Mutating an antibody Fv against a Sebaldella monooxygenase

The target was the antibiotic biosynthesis monooxygenase from Sebaldella.

Target sequence: MVVVTAKMFFNQGKLKEAENILKELIEKTNQEDGCIEYKSYLSNSSSDEIVIIEKWESQAHLDAHMKTKHFTELLPKIGEMCSKKTEISVYSPLI

Starting Fv, numbered sequentially along each chain: VH: QVQLQESGPGLVAPSQSLSITCTVSGFLLKNHSLNWVRQPPGKGLEWLGMIESDGDTYYNSALKSRLSISKDNSKSQVFLKMNSLHTDDTARYYCARDSLIEMLYWGQGTTLTVSS VL: DIVLTQSPASLSASVGETVTITCRASGNVDGLVAWYQQKQGKSPQLLVYYALVLADGVPSRFSGSGSGTQYSLKINSLQPEDFGSYYCQHNEASSWTFGGGTKLEIK

Predicted complex (target, then binder):
């Protein structure tokens, strides 16, 4: 199992505009083979910051996710609404 | 349409200081991070530093004591200042905008020659 | 700090050949590797990000792969416009590092 956190930083007011794009990304990603969890969470300290927490059955499933049309088409659109680079961290299960 | 354009003095003597300007268009500078990268003649790319949308700056640790990055959001300009120039600082200097997708937008670069 | 070691430093190949360029990281970078192409006299251009994702408009003859500390850029059926220099890159929150580069020359 591979766990990923993707922290995204939106320009002021842009998160609301991005909500439909994020919804489409999340809905389509949850239909992928090997997607255990793909959910977005709002930061309690900033209304412009979210984290996507992802759980994949394997690295191969995560790699396949990054080649999907919904990933390659929607991620650049989200990126134009962000104030800086997404912070990505990768984890393995501890317990 | 996103564009970045670097400008600088071209030729500078050793031990002096310089300022290189990156002028941007097609986006609001207050909403994005900008990077500075240089390339000596015939050599590879070297990251110099960055300025985030909120104004926080980060530098290549090997060069940090000589570098300063600042910006003027109202003029859509980012400035790279470098002190105590050496002939080894001769290079092409680029600015680049990062986002979710790495350094996707690059300027054409401006050449700095450090020579007596 | 992560150090990226590219191999080979230079490579000669003919049009139509397939070539592979490697990038070794001094520590695990978790697939946070990008590849740039720089044609002679031009600015760098993003080819690949997240180790394997092609940037928009990049031909499918390019592919990225790898995990952990070992990453590769493969170019199938080289075209005349593919000759130039290639750089791998890794970034953390506040630090960006380029590999030393690979010059791809026409044989």
């Amino acid at each position: 199992m591979v766990v990923v956190t993707a922290k995204m930083f939106f320009n002021q007011g842009k998160l609301k505009e991005a909500e439909n794009i994020l919804k489409e990304l999340i809905e389509k990603t949850n239909q992928e083979d090997g997607c255990i969890e793909y959910k977005s969470y709002l930061s309690n300290s900033s209304s412009d910051e979210i984290v996507i927490i992802e759980k994949w059955e394997s690295q191969a499933h995560l790699d396949a996710h990054m080649k999907t049309k919904h990933f390659t088409e929607l991620l650049p659109k989200i990126g134009e609404m962000c104030s800086k680079k997404t912070e990505i961290s990768v984890y393995s299960p501890l317990i | 349409q996103v564009q970045l354009q670097e400008s600088g003095p071209g030729l500078v003597a050793p031990s002096q200081s310089l300022s290189i300007t990156c002028t941007v268009s097609g986006f609001l500078l207050k909403n994005h991070s900008l990077n500075w990268v240089r390339q000596p003649p015939g050599k590879g790319l070297e990251w110099l530093g960055m300025i985030e949308s909120d104004g926080d700056t980060y530098y290549n640790s090997a060069l940090k004591s000589r570098l300063s990055i600042s910006k003027d959001n109202s003029k859509s300009q980012v400035f790279l200042k470098m002190n105590s120039l050496h002939t080894d600082d001769t290079a092409r200097y680029y600015c680049a905008r990062d986002s979710l997708i790495e350094m996707l937008y690059w300027g054409q670069g401006t050449t700095l020659t450090v020579s007596s | 700090d992560i150090v990226l070691t590219q191999s080979p430093a230079s490579l000669s190949a003919s049009v139509g050949e397939t070539v592979t360029i490697t990038c070794r990281a001094s520590g695990n970078v978790d697939g946070l590797v990008a590849w740039y192409q720089q044609k002679q006299g031009k600015s760098p251009q993003l080819l690949v990000y997240y180790a394997l994702v092609l940037a928009d408009g990049v031909p499918s003859r390019f592919s990225g792969s790898g995990s952990g500390t070992q990453y590769s850029l493969k170019i199938n059926s080289l075209q005349p416009e593919d000759f130039g220099s290639y750089y791998c890159q890794h970034n953390e929150a506040s630090s960006w590092t380029f590999g030393g580069g690979t010059k791809l020359e026409i044989k």

All structures and binding effects here were predicted rather than measured, and they may be mistaken.

1. The first design made two VL mutations, D to E at position 30 in CDR-L1 and L to Q at position 52 in CDR-L2. D30 had rested against target V90, and L52 against the helical target residues D63, M66 and K67. Predicted binding was greatly reduced. E30 only grazed V90, while Q52 hydrogen-bonded to D63 but lost K67. Poorer packing may have outweighed the new bond, though either mutation could have been responsible.

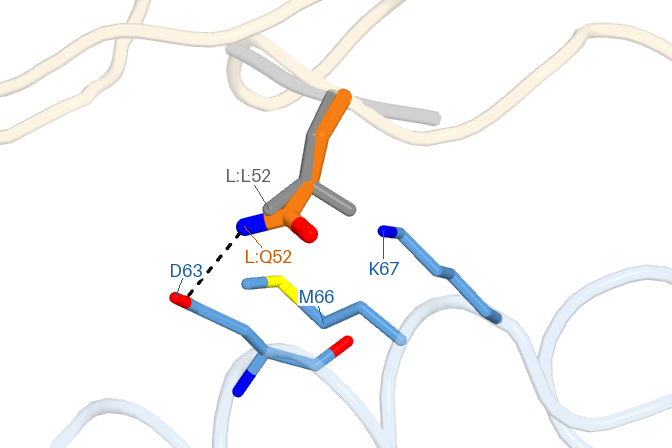
VL L52Q beside target D63, M66 and K67, with the old side chain gray, the new one orange and target residues blue. In every panel, a dashed line is a polar contact in that particular model; the discussion ignores those that don't recur across predictions.

2. With the starting Fv still the parent sequence, VH went from N to D at position 31, a CDR-H1 residue touching the target loop at N11. Predicted binding was essentially unchanged. D31 kept that contact, suggesting that a similar shape sufficed, with or without charge. The parent sequence stayed.

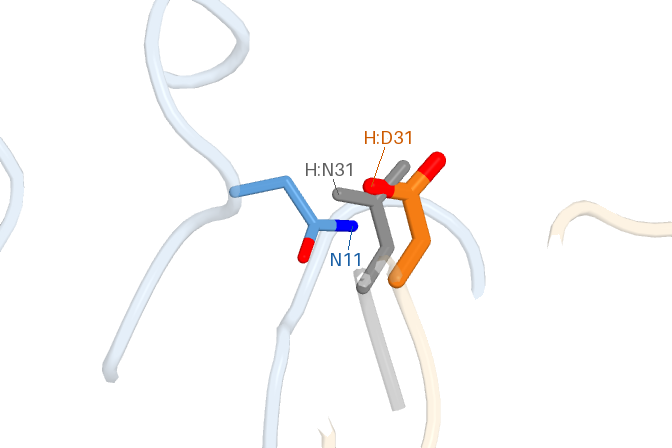
VH N31D beside target N11.

3. Next came L to F at position 100 of VH and A to P at position 93 of VL, both in third CDR loops. L100 had contacted target I78, G79, C82 and T86, while A93 had only brushed E87. Predicted binding improved, and this became the parent sequence. F100 lay on the target helix at P76 and G79, P93 packed against E87, and VH S53 gained a hydrogen bond to the backbone of target S83. A flat ring may suit the surface exposed by glycine, and proline may stiffen its loop, but the credit belonged to the pair.

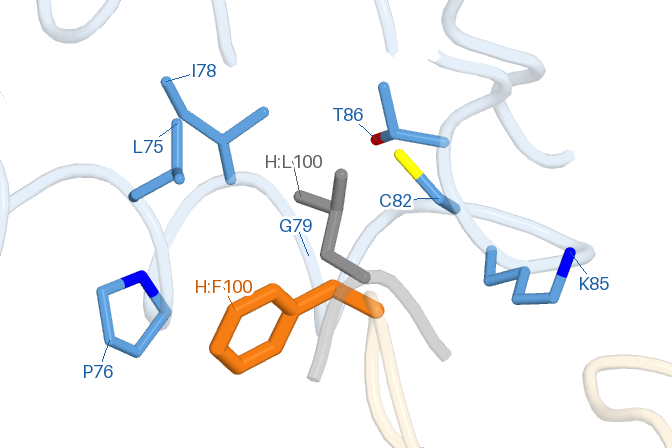
VH L100F among target L75, P76, I78, G79, C82, K85 and T86.

4. In CDR-H1, VH changed from S to D at position 33, where serine had skimmed target S83 and K84. The design was inferior by the score. D33 came no closer to pairing with the lysine, and VH S53 lost its bond to S83. The carboxylate may have disturbed the fit without finding a partner.

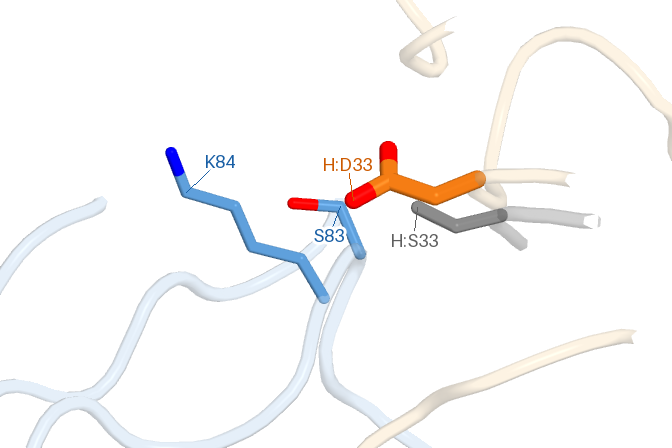
VH S33D near target S83 and K84.

5. VL then took V to I at position 53 and P to S at position 93. V53 had sat against target M66 and F71, and P93 against E87. A large reduction in predicted binding followed. I53 kept both contacts, but S93 had no lasting partner and VL L52 lost target K67. Extra bulk, loss of the proline, or both could explain it.

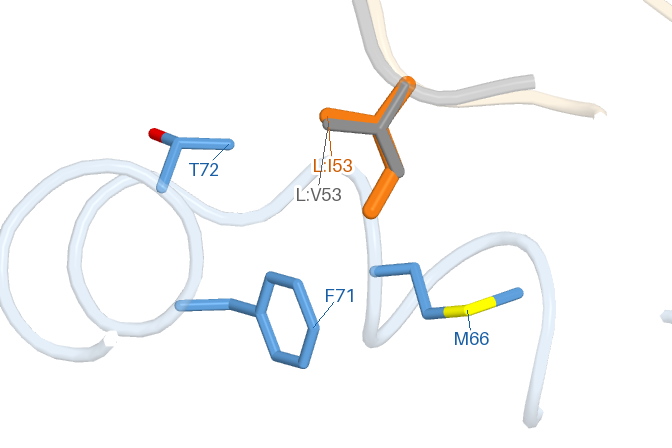
VL V53I beside target M66, F71 and T72.

6. Another VL pair was V to Y at position 53 and E to D at position 92. The valine had contacted target M66 and F71, whereas E92 had no consistent partner. This design was far inferior by the score and could not be placed reliably on the target. Tyrosine may have been too large, although its effect was not separated from that of D92.

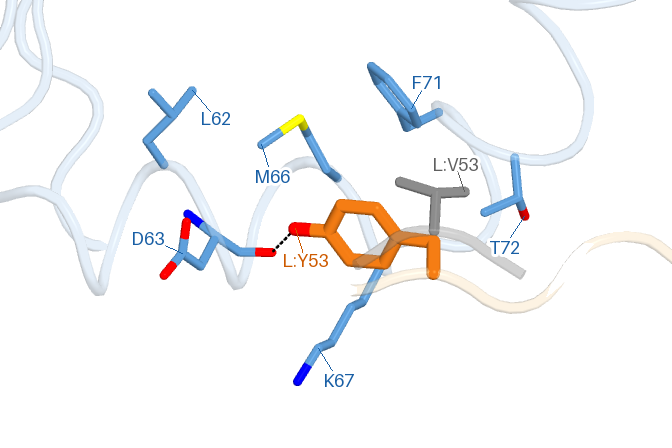
VL V53Y with target L62, D63, M66, K67, F71 and T72.

7. This design combined E to L at position 52 of VH, in CDR-H2, with L to F at position 52 of VL. The glutamate had lightly touched target K84, and the leucine had covered D63, M66 and K67. Predicted binding was sharply reduced. No dependable complex emerged, so contacts could not distinguish the cost of losing a charge from that of adding a ring.

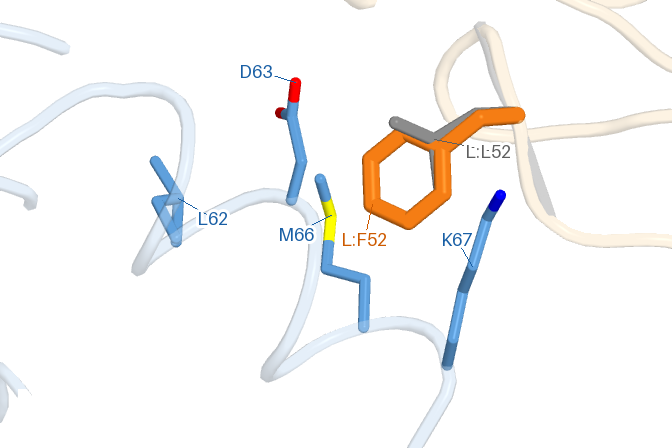
VL L52F, laid onto the parent's pose, with target L62, D63, M66 and K67.

8. VL L to F at position 52 was then made alone, at the same patch of target D63, M66 and K67. Here too, predicted binding was greatly reduced, so this mutation was costly by itself. F52 still reached all three residues, leaving the result unexplained by contacts. Perhaps the rigid ring fitted the helix less comfortably than leucine.

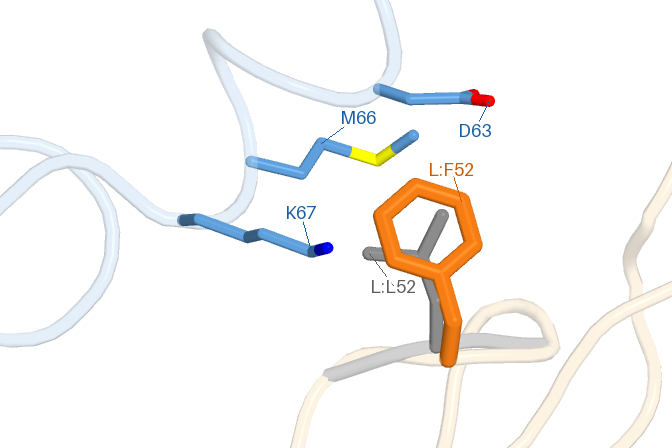
VL L52F beside target D63, M66 and K67.

9. In CDR-H3, VH changed from R to H at position 97, where arginine had formed a salt bridge with target E80. Predicted binding was reduced. H97 held no persistent contact, and the bond from VH S53 to target S83 disappeared. Shorter and mostly neutral, histidine probably lacked both the reach and the charge needed.

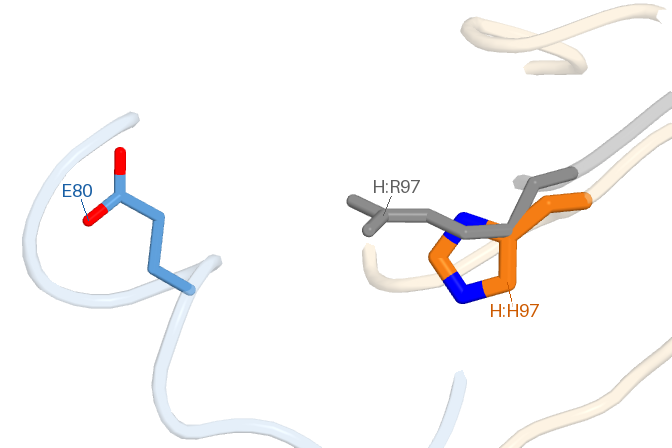
VH R97H near target E80.

10. The next pair was F to L at position 100 of VH and L to V at position 52 of VL. F100 had lain on target P76 and G79, and L52 on D63, M66 and K67. By the score, the result was inferior. L100 touched L75, I78, G79 and T86 but not P76, while V52 retained all three partners. Smaller side chains may have packed less snugly, though neither mutation was isolated.

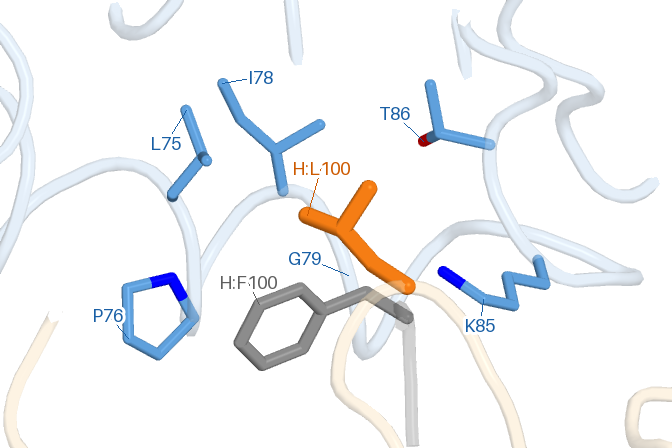
VH F100L among target L75, P76, I78, G79, K85 and T86.

11. VL changed from L to D at position 52, again facing target D63, M66 and K67. Predicted binding was heavily reduced. D52 formed a salt bridge with K67 but lost D63 and M66. Elsewhere, VL V53 lost target F71, VH F100 lost G79, and VH S53 lost S83. One ion pair apparently could not replace the hydrophobic packing, and the acidic D63 may have repelled the aspartate.

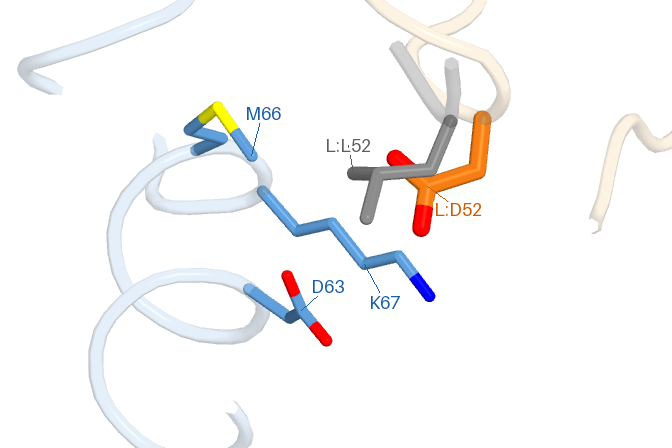
VL L52D beside target D63, M66 and K67.

12. VH changed from E to R at position 52, where glutamate had just reached target K84. The design proved far inferior by the score, with no trustworthy placement. Arginine near a lysine-rich loop would plausibly be repelled. Both designs that removed this glutamate fared badly, hinting that its charge mattered despite the light contact.

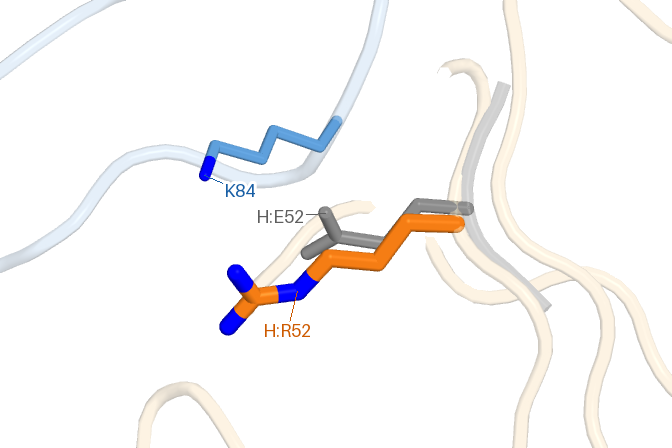
VH E52R, laid onto the parent's pose, near target K84.

13. In CDR-L3, VL changed from W to D at position 96, where tryptophan had leaned on target K85. Predicted binding was improved, giving a new parent sequence. D96 formed a salt bridge with K85, and VH D98 now also packed against that lysine and paired with its charge. Two carboxylates likely suited its ammonium group better than the indole had, and removing bulk may have let D98 approach.

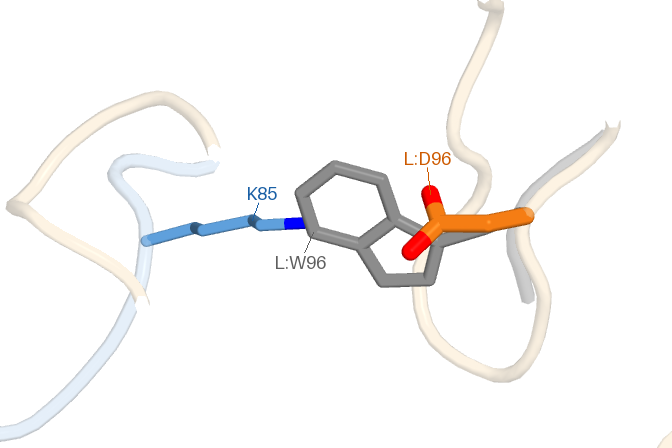
VL W96D beside target K85.

14. VH changed from N to L at position 31, still opposite target N11. This was inferior to the parent sequence by the score. L31 kept the contact, so no lost partner explained the result. Since aspartate had been tolerated, the site probably preferred a small polar residue.

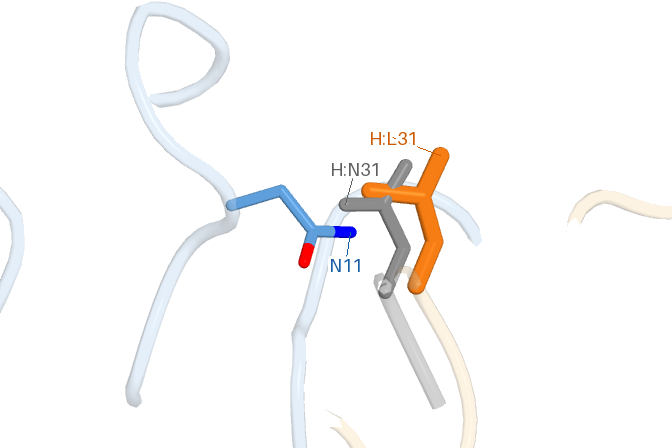
VH N31L beside target N11.

15. In CDR-H3, VH changed from E to D at position 102. E102 had formed a salt bridge with target K85 in the starting Fv, but by now only grazed it. Predicted binding remained about the same, and the parent sequence was retained. D102 was equally peripheral, perhaps because VL D96 and VH D98 already satisfied the lysine.

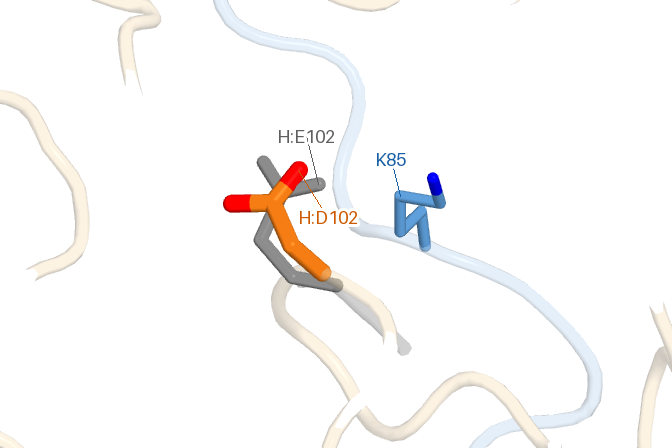
VH E102D near target K85.

16. In CDR-H1, VH changed from H to K at position 32, where histidine had made glancing contact with target E80, C82 and S83. The design was superior by the score and was carried forward. K32 hydrogen-bonded to the backbone of E80 and C82, where a helix gives way to a loop. Carbonyls at a helix end often lack partners, and the long, positive lysine probably reached them better.

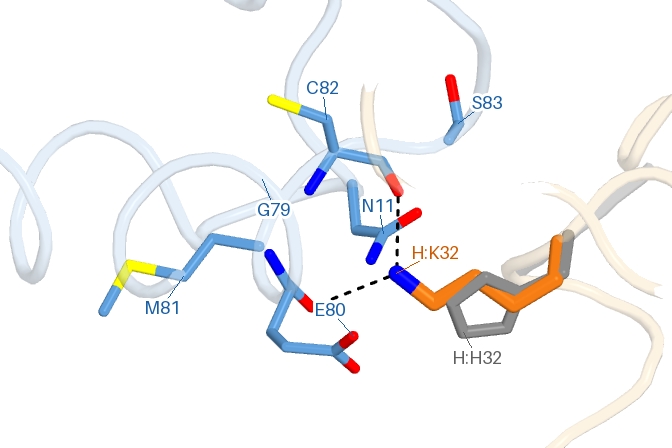
VH H32K with target N11, G79, E80, M81, C82 and S83.

That last design was the best overall. It carried VH H32K and L100F with VL A93P and W96D, its interface was modelled confidently, and its predicted binding was greatly improved over the start.

Final Fv: VH: QVQLQESGPGLVAPSQSLSITCTVSGFLLKNKSLNWVRQPPGKGLEWLGMIESDGDTYYNSALKSRLSISKDNSKSQVFLKMNSLHTDDTARYYCARDSFIEMLYWGQGTTLTVSS VL: DIVLTQSPASLSASVGETVTITCRASGNVDGLVAWYQQKQGKSPQLLVYYALVLADGVPSRFSGSGSGTQYSLKINSLQPEDFGSYYCQHNEPSSDTFGGGTKLEIK

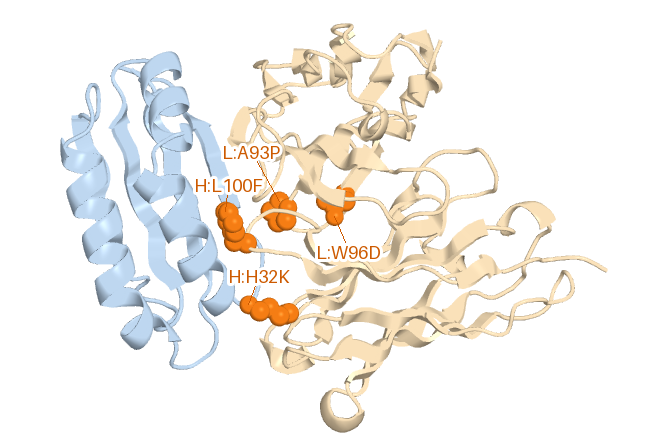
The final complex, with the target pale blue, the Fv pale orange and side chains that differ from the start as orange spheres.

Taken together, the predictions favored matching charges along the target's E80 to K85 stretch. VH R97 paired with E80, VH K32 bonded to the backbone of E80 and C82, and VL D96 and VH D98 shared K85. Keeping the acidic VH E52 near K84 was also preferred.

Around those charges, they favored well-fitted nonpolar side chains. VH F100 covered target L75, P76 and G79, with a backbone hydrogen bond to T86. VL L52 lay across D63, M66 and K67, with V53 on M66 and Y50 on M66, F71 and I88. Along the target strand, VL P93, L32 and D30 met E87, I88 and V90, respectively.

The predictions argued against replacing VL L52, even to gain a polar bond, and more tentatively against enlarging VL V53. They also disfavored histidine at VH 97, arginine at VH 52, aspartate at VH 33 and leucine at VH 31, where a small polar side chain served better.